Engineer: The target is a bacterial phage tail assembly protein: MKESIQEIKLSEPLQFGTERIETLTFRKAKAKDFREMPITPNVGDLLNVAAKLTAQPYSVIDMLSPKDMAEVMKILGELMGDGPETGVKL

The starting minibinder is: SLVRLAANNLDSTKELYQRIIRDSGFTEEGKAEGMRQIDEAVEANKAEIARLAAEGKTKAEIAKAHLKQQFELGALLEQIIADN

This is the structural model for those sequences.
């Protein structure tokens, strides 16, 4: 089963205005999502990509607990990983 | 240079992740071990970038390695948190 969308349940739900955010849902990445990412990104640059993929403002991503941030980084690696290899697996 | 930029980014990641560990509720032994693991990984990653540059790898190849390093450091932090 190929998951084209990944979802994280936040260990510490966030409050943004009147909205309570309990999950983040990541869409598939597109080239435009990396337009502003430098060739050698720091953590902040990668979290900005996460904001785009989850359709969340920076301020929401900035409120992630350390545990939830680490999970976001892991999911980004999986979404952005590797290389399309091997047409045989299709 | 690209090598210097990557090293600076890796040091920035180290400082952030070690601060998270230092400010955690882990035991002092857990904090020391987690901070050691982050330091060791960052130093190995800097050495890898320097080695790739010395081998004549392209900017694109070095940047790809650096991106992977950043994700691996995030996974390491997640593992450290899970272990404590």
């Amino acid at each position: 089963m190929k998951e084209s969308i990944q979802e994280i349940k936040l260990s510490e739900p966030l409050q943004f205005g009147t909205e309570r955010i309990e999950t983040l849902t990541f869409r598939k990445a597109k080239a435009k999502d990396f337009r502003e990412m430098p060739i050698t990104p720091n953590v902040g640059d990668l979290l900005n990509v996460a904001a785009k993929l989850t359709a969340q403002p920076y301020s929401v991503i900035d409120m992630l607990s350390p545990k939830d941030m680490a999970e976001v980084m892991k999911i980004l690696g999986e979404l952005m990983g590797d290389g399309p290899e091997t047409g045989v697996k299709l | 240079s690209l090598v210097r930029l990557a090293a600076n980014n890796l040091d920035s990641t180290k400082e952030l992740y070690q601060r998270i560990i230092r400010d955690s509720g882990f035991t002092e032994e857990g904090k020391a071990e987690g901070m050691r693991q982050i330091d060791e990984a960052v130093e190995a990653n800097k050495a890898e970038i320097a080695r790739l540059a010395a081998e004549g790898k392209t900017k694109a190849e070095i940047a790809k390695a650096h991106l992977k390093q950043q994700f691996e450091l995030g996974a390491l932090l997640e593992q450290i948190i899970a272990d404590n």

Analyst: All structures and outcomes here are computed predictions, untested by experiment.

Engineer: Binder G74, in helix 3, only grazes target A70 and M73. Does the G74->L variant hold on more tightly?

Analyst: Seemingly not; its predicted grip loosens sharply, and no reliable pose emerges. Leucine may be too bulky for this arrangement of the chains.

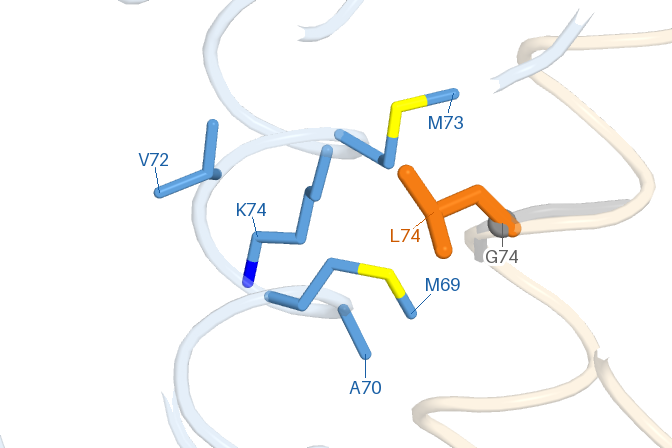
G74->L overlaid on the earlier pose near target A70 and M73, with the old side chain gray, the new orange and target residues blue. Dashes in these pictures mark polar contacts in a single prediction; some don't hold up in repeat predictions, and the text doesn't count them.

Engineer: Binder Q70, in helix 3, hydrogen-bonds to target P41's backbone and rests against L46. Tell me if Q70->H compromises binding.

Analyst: Yes, predicted binding suffers, and the placement becomes uncertain. A rigid ring may be unable to reproduce glutamine's hydrogen bond.

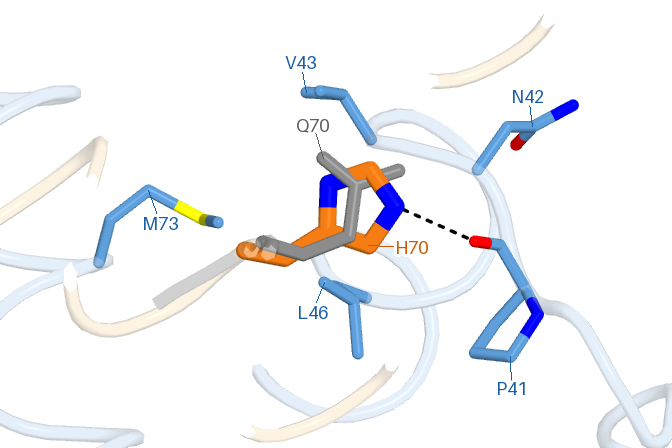
Q70->H beside target P41 and L46.

Engineer: In helix 1, binder T13 touches target V43. What's the likely effect of T13->L?

Analyst: A large predicted loss, with no dependable docking. The longer side chain may crowd that valine.

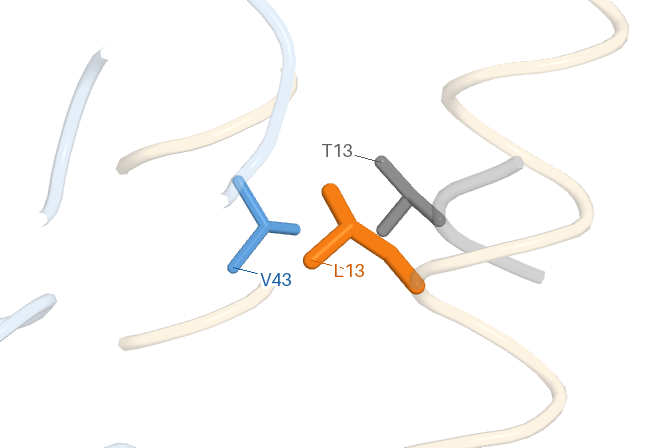
T13->L beside target V43.

Engineer: In helix 3, binder A63 touches target I39, while K64 has no lasting contact. I need a binder at least as good as the incumbent. Does A63->K + K64->R clear that bar?

Analyst: No, it is predicted to fall short. Without a trustworthy pose, I can't tell which mutation is responsible.

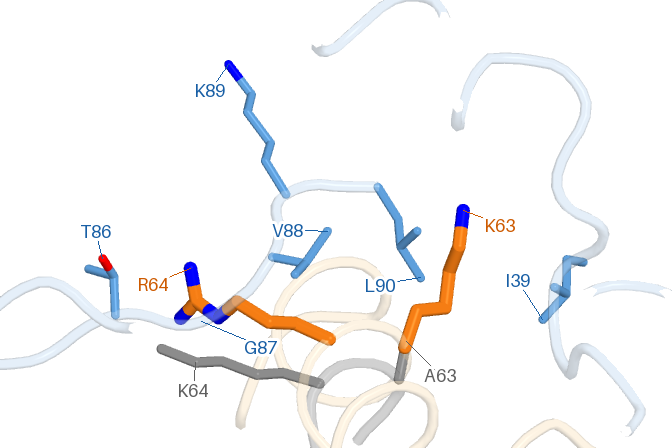
A63->K + K64->R near target I39 and residues T86 to L90.

Engineer: Binder Y17, in helix 1, lies against target V43 and M69, and A63 against I39. Would Y17->F + A63->K hurt the grip?

Analyst: No, it should improve the predicted grip, making this the incumbent. F17 keeps both contacts and adds target M73, while K63 retains I39. Dropping the hydroxyl plausibly suits this greasy patch, though either mutation could be contributing.

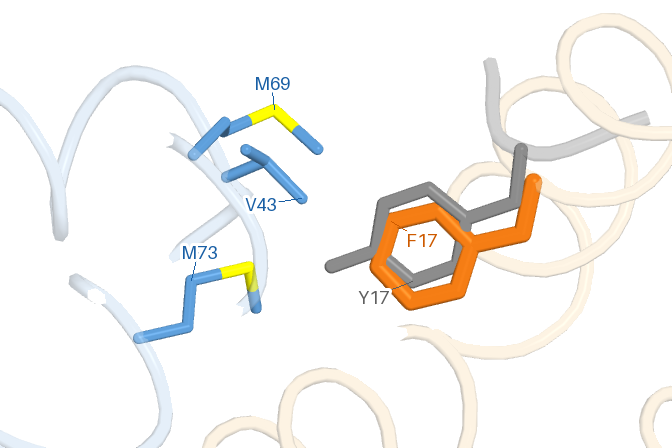
Y17->F near target V43, M69 and M73.

Engineer: Binder L77, in helix 3, sits against target A70. How would you describe the impact of L77->Y?

Analyst: Strongly negative, by prediction, with no settled pose. Tyrosine may not fit so close to the target helix.

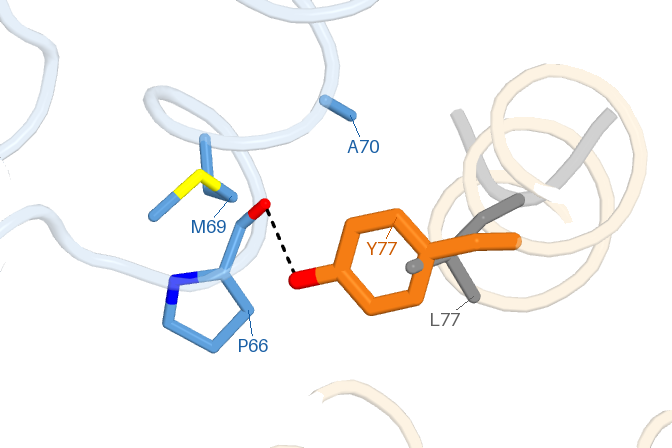
L77->Y near target P66, M69 and A70.

Engineer: Binder N9, in helix 1, hydrogen-bonds to the backbone of target T40 and P41 and touches N42. Does N9->D hold on more tightly?

Analyst: Seemingly not; the modelled grip is far looser and the pose unreliable. Aspartate lacks asparagine's hydrogen-bond donor and would probably be repelled by backbone carbonyls.

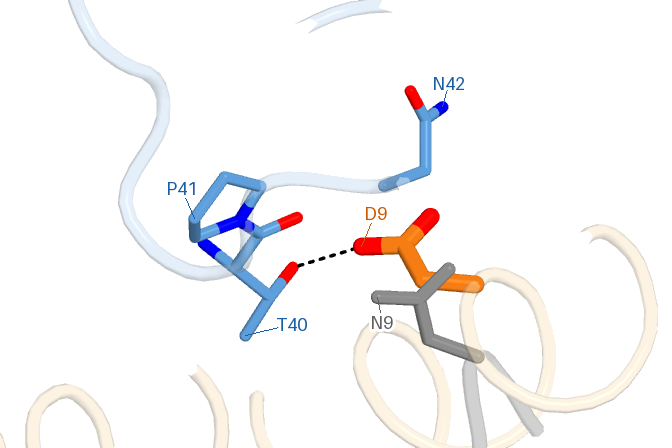
N9->D beside target T40, P41 and N42.

Engineer: Besides N9 on that loop, binder E78 in helix 3 forms a salt bridge with target K74 and touches A70 and the like-charged E71. Tell me if N9->P + E78->K compromises binding.

Analyst: Yes, severely, in the prediction. Binder K78 pairs with target E71 instead, and P9 touches T40, P41 and N42 without hydrogen bonds. Losing those bonds may outweigh the new salt bridge, but the two mutations aren't separated.

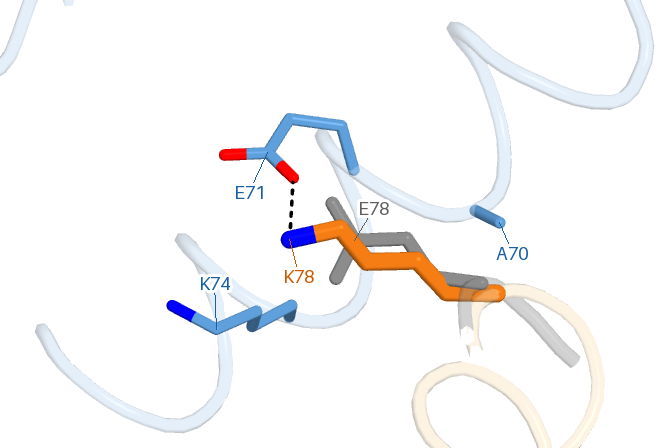
E78->K near target A70, E71 and K74.

Engineer: Binder K64 now touches target E85 and L90, close to K89. Binder F71, in helix 3, nestles among target L46, L76, G77 and M80. What's the likely effect of K64->E + F71->V?

Analyst: A large predicted loss, without a credible pose. Valine probably underfills that hydrophobic pocket, though the charge reversal may matter too.

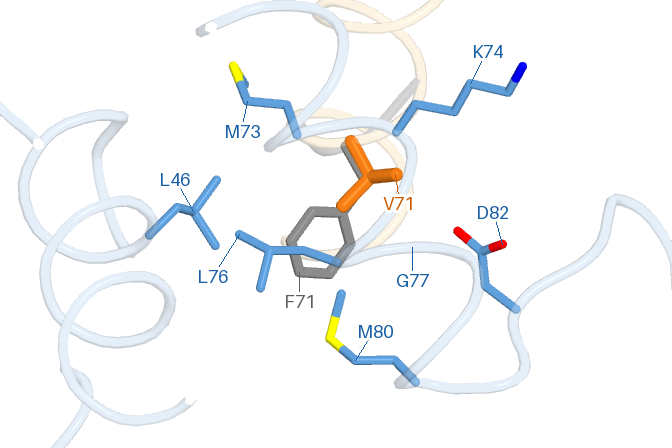
F71->V near target L46, L76, G77 and M80.

Engineer: Binder K68, in helix 3, makes no persistent contact. Does K68->Y at least match the incumbent?

Analyst: Yes, it is predicted to surpass it and becomes the incumbent. The ring only brushes target G77 and M80, and binder I81 gains target P66. Such light contacts don't fully explain the gain.

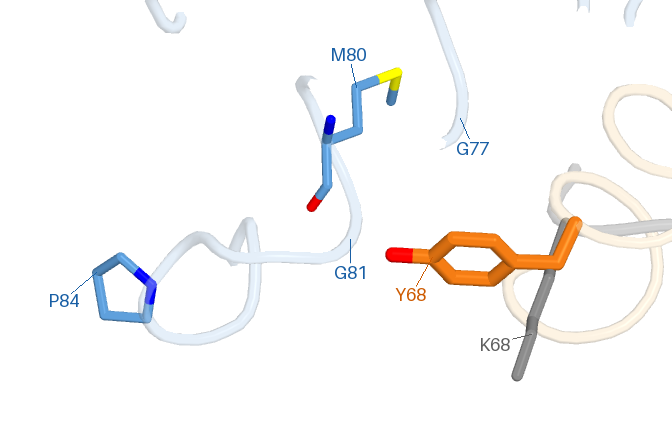
K68->Y near target G77 and M80.

Engineer: Binder N9 still bonds to the backbone of target T40 and P41. Would N9->H hurt the grip?

Analyst: Yes, predicted binding weakens greatly, and no clear pose forms. Histidine can donate a hydrogen bond, but probably not with asparagine's geometry.

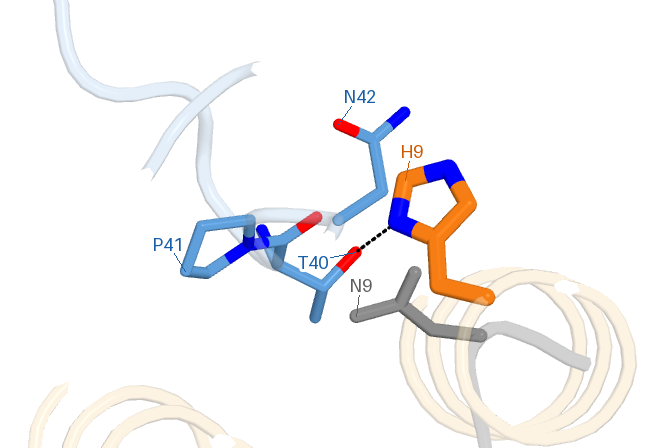
N9->H beside target T40, P41 and N42.

Engineer: With binder N9 on that loop and K64 now lacking a stable partner, how would you describe the impact of N9->H + K64->R?

Analyst: Very negative, the prediction says, and again the pose is doubtful. N9->H alone does comparable damage, and arginine doesn't rescue it.

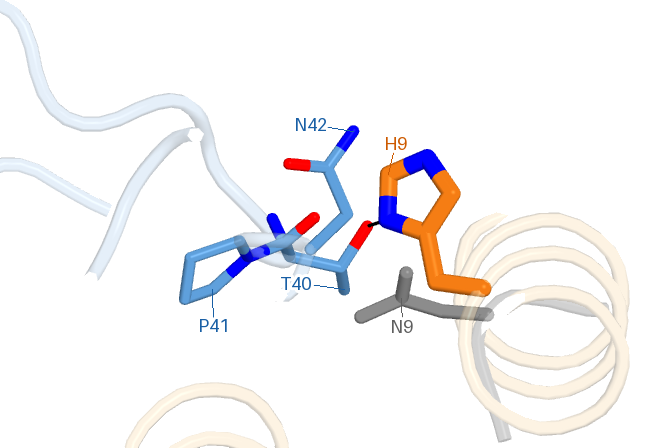
N9->H near the target loop from T40 to N42.

Engineer: Binder K64 is unengaged, and Y68 skims target G77 and M80. Does K64->R + Y68->K hold on more tightly?

Analyst: Seemingly not; its predicted grip stays similar, so the incumbent remains. R64 reaches target L90, while K68 finds no regular partner. A small gain and a small loss may cancel.

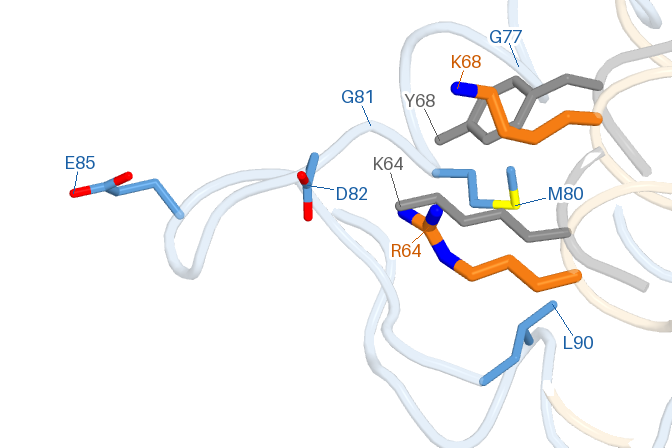
K64->R + Y68->K near target G77, M80 and L90.

Engineer: Back to binder L77, against target A70. Tell me if L77->I compromises binding.

Analyst: Yes, predicted binding drops steeply, with no convincing placement. Since tyrosine also fares badly, shape may matter as well as size; isoleucine branches nearer the backbone and favors helices less.

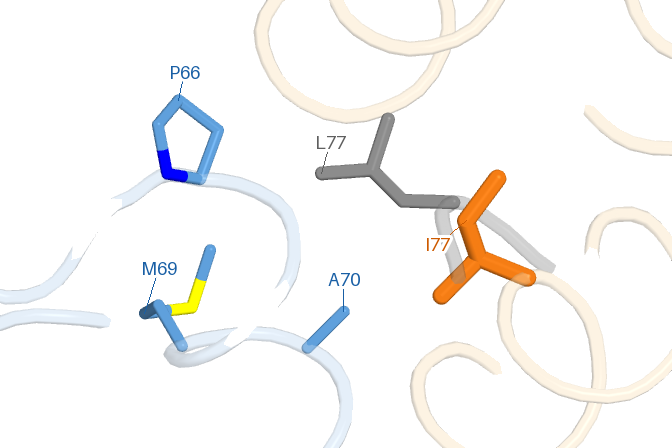
L77->I near target P66, M69 and A70.

Engineer: Binder K64 remains unengaged, and G74 lightly touches target A70 and M73. What's the likely effect of K64->R + G74->L?

Analyst: A predicted gain, giving a new incumbent. The pose shifts: L74 settles against target L46 and M73, and R64 hydrogen-bonds to the backbone of target M80 and G81. Binder N9 keeps only its bond to target P41. Leucine fares badly in the starting design, so arginine or the intervening mutations may favor a pose with room for it.

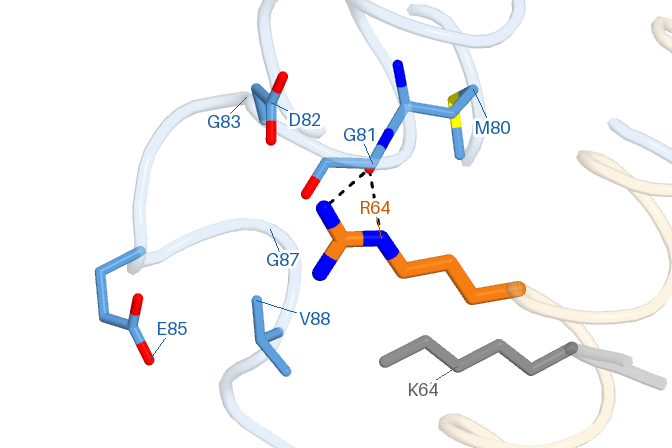
K64->R near target M80 and G81.

Engineer: Binder N9 now touches target T40 and bonds to P41's backbone. Does N9->H at least match this incumbent?

Analyst: No, it is predicted to fall far short, without a dependable pose. Even after the shift, this loop appears to need asparagine's compact amide.

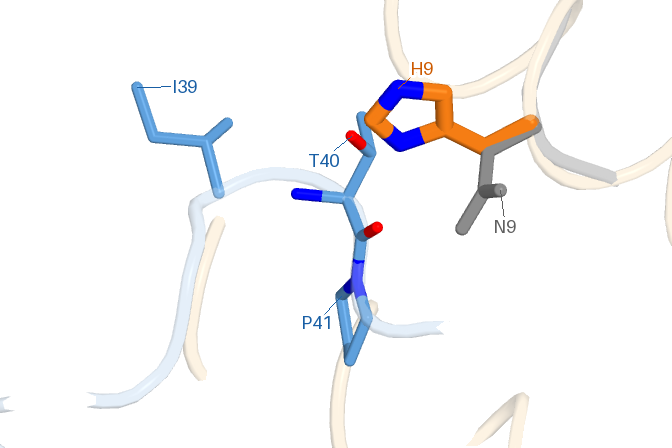
N9->H overlaid on the earlier pose near target I39, T40 and P41.

Engineer: Binder Y68 now rests on target G77. Would Y68->K hurt the grip?

Analyst: No, the predicted grip improves greatly, and this becomes the incumbent. K68 lies along target G77 and G81 and forms a salt bridge with target E78, while binder K63 and R64 gain target F34. The shifted pose probably brings that acid within reach of a lysine that previously had no partner.

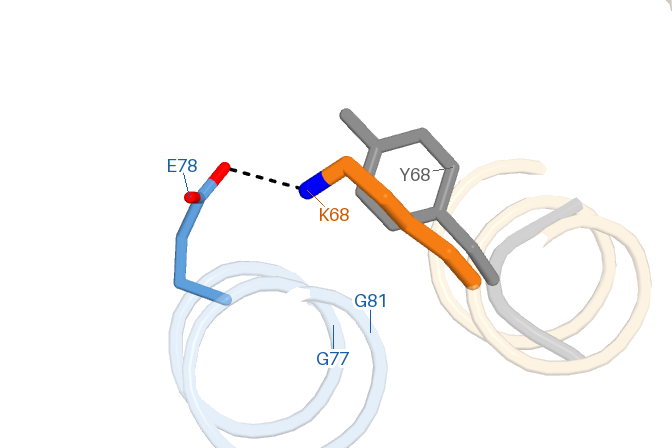
Y68->K near target G77, E78 and G81.

Engineer: In helix 3, binder L67 touches target F34, M37, P41 and M80, and L74 touches L46 and M73. How would you describe the impact of L67->K + L74->Y?

Analyst: Negative, according to the prediction. K67 hydrogen-bonds to the backbone of target F34 and M37, and Y74 spreads onto target V43, L47 and M69. However, binder K63 and R64 lose target F34, and K63 its bond to M37. Putting a charge and a hydroxyl among hydrophobic residues may cost more than the added contacts return; either could be responsible.

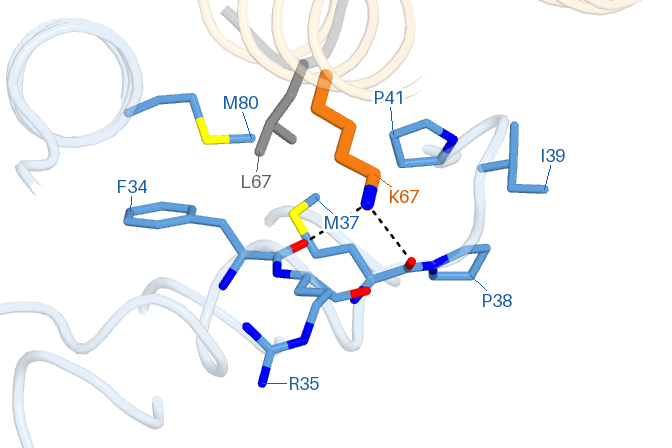
L67->K near target F34, M37, P41 and M80.

Engineer: Binder L5, in helix 1, just grazes target T40, and L74 still meets L46 and M73. Does L5->H + L74->F hold on more tightly?

Analyst: Seemingly not; its predicted grip loosens markedly. H5 remains peripheral, while F74 trades target L46 for V43 and M69. The pose moves, and binder K63 loses target F34 and its bond to M37. The ring may be displacing the helix, though histidine's part isn't isolated.

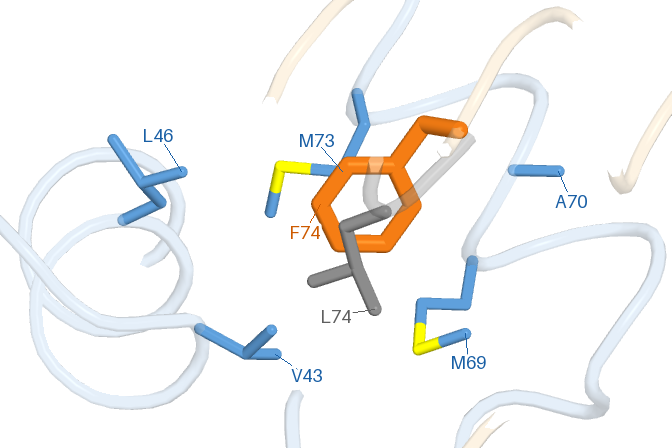
L74->F near target V43, L46, M69 and M73.

Engineer: Which design is best overall?

Analyst: The one carrying Y17->F + A63->K + K64->R + G74->L, with binder position 68 back at lysine. It is predicted to bind far better than the start, with a confidently modelled interface: SLVRLAANNLDSTKELFQRIIRDSGFTEEGKAEGMRQIDEAVEANKAEIARLAAEGKTKAEIKRAHLKQQFELLALLEQIIADN

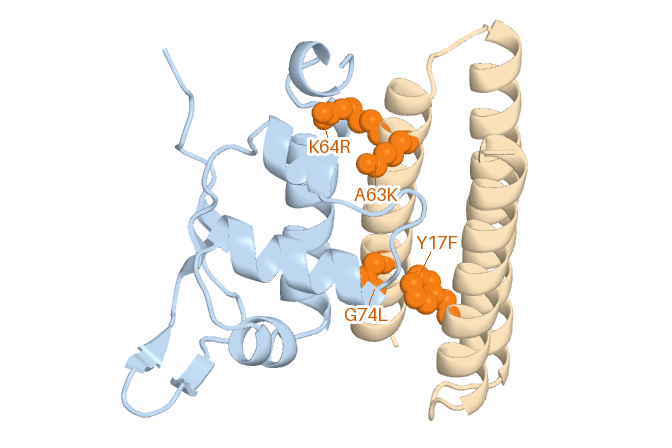
The final complex, with the target pale blue, the binder pale orange and side chains differing from the start as orange spheres.

Engineer: So what does this target want from a binder?

Analyst: The predictions favor a hydrophobic core along binder helix 3: L67 against target F34, M37 and M80, F71 in the pocket around L46 and L76, and L74 against L46 and M73, provided the pose accommodates it. From helix 1, F17 covers target V43.

Around that core, they favor amides at binder 9 and 70, bonding to target P41's backbone. Long basic side chains suit the rim: binder K63 and R64 bond to the backbone of target M37 and M80, respectively, and K68 pairs with target E78.

They argue against replacing binder N9 or Q70, enlarging T13, or swapping L77 for tyrosine or isoleucine. Shrinking F71, charging position 67 and placing an aromatic ring at 74 also look unfavorable, though each appears only alongside another mutation.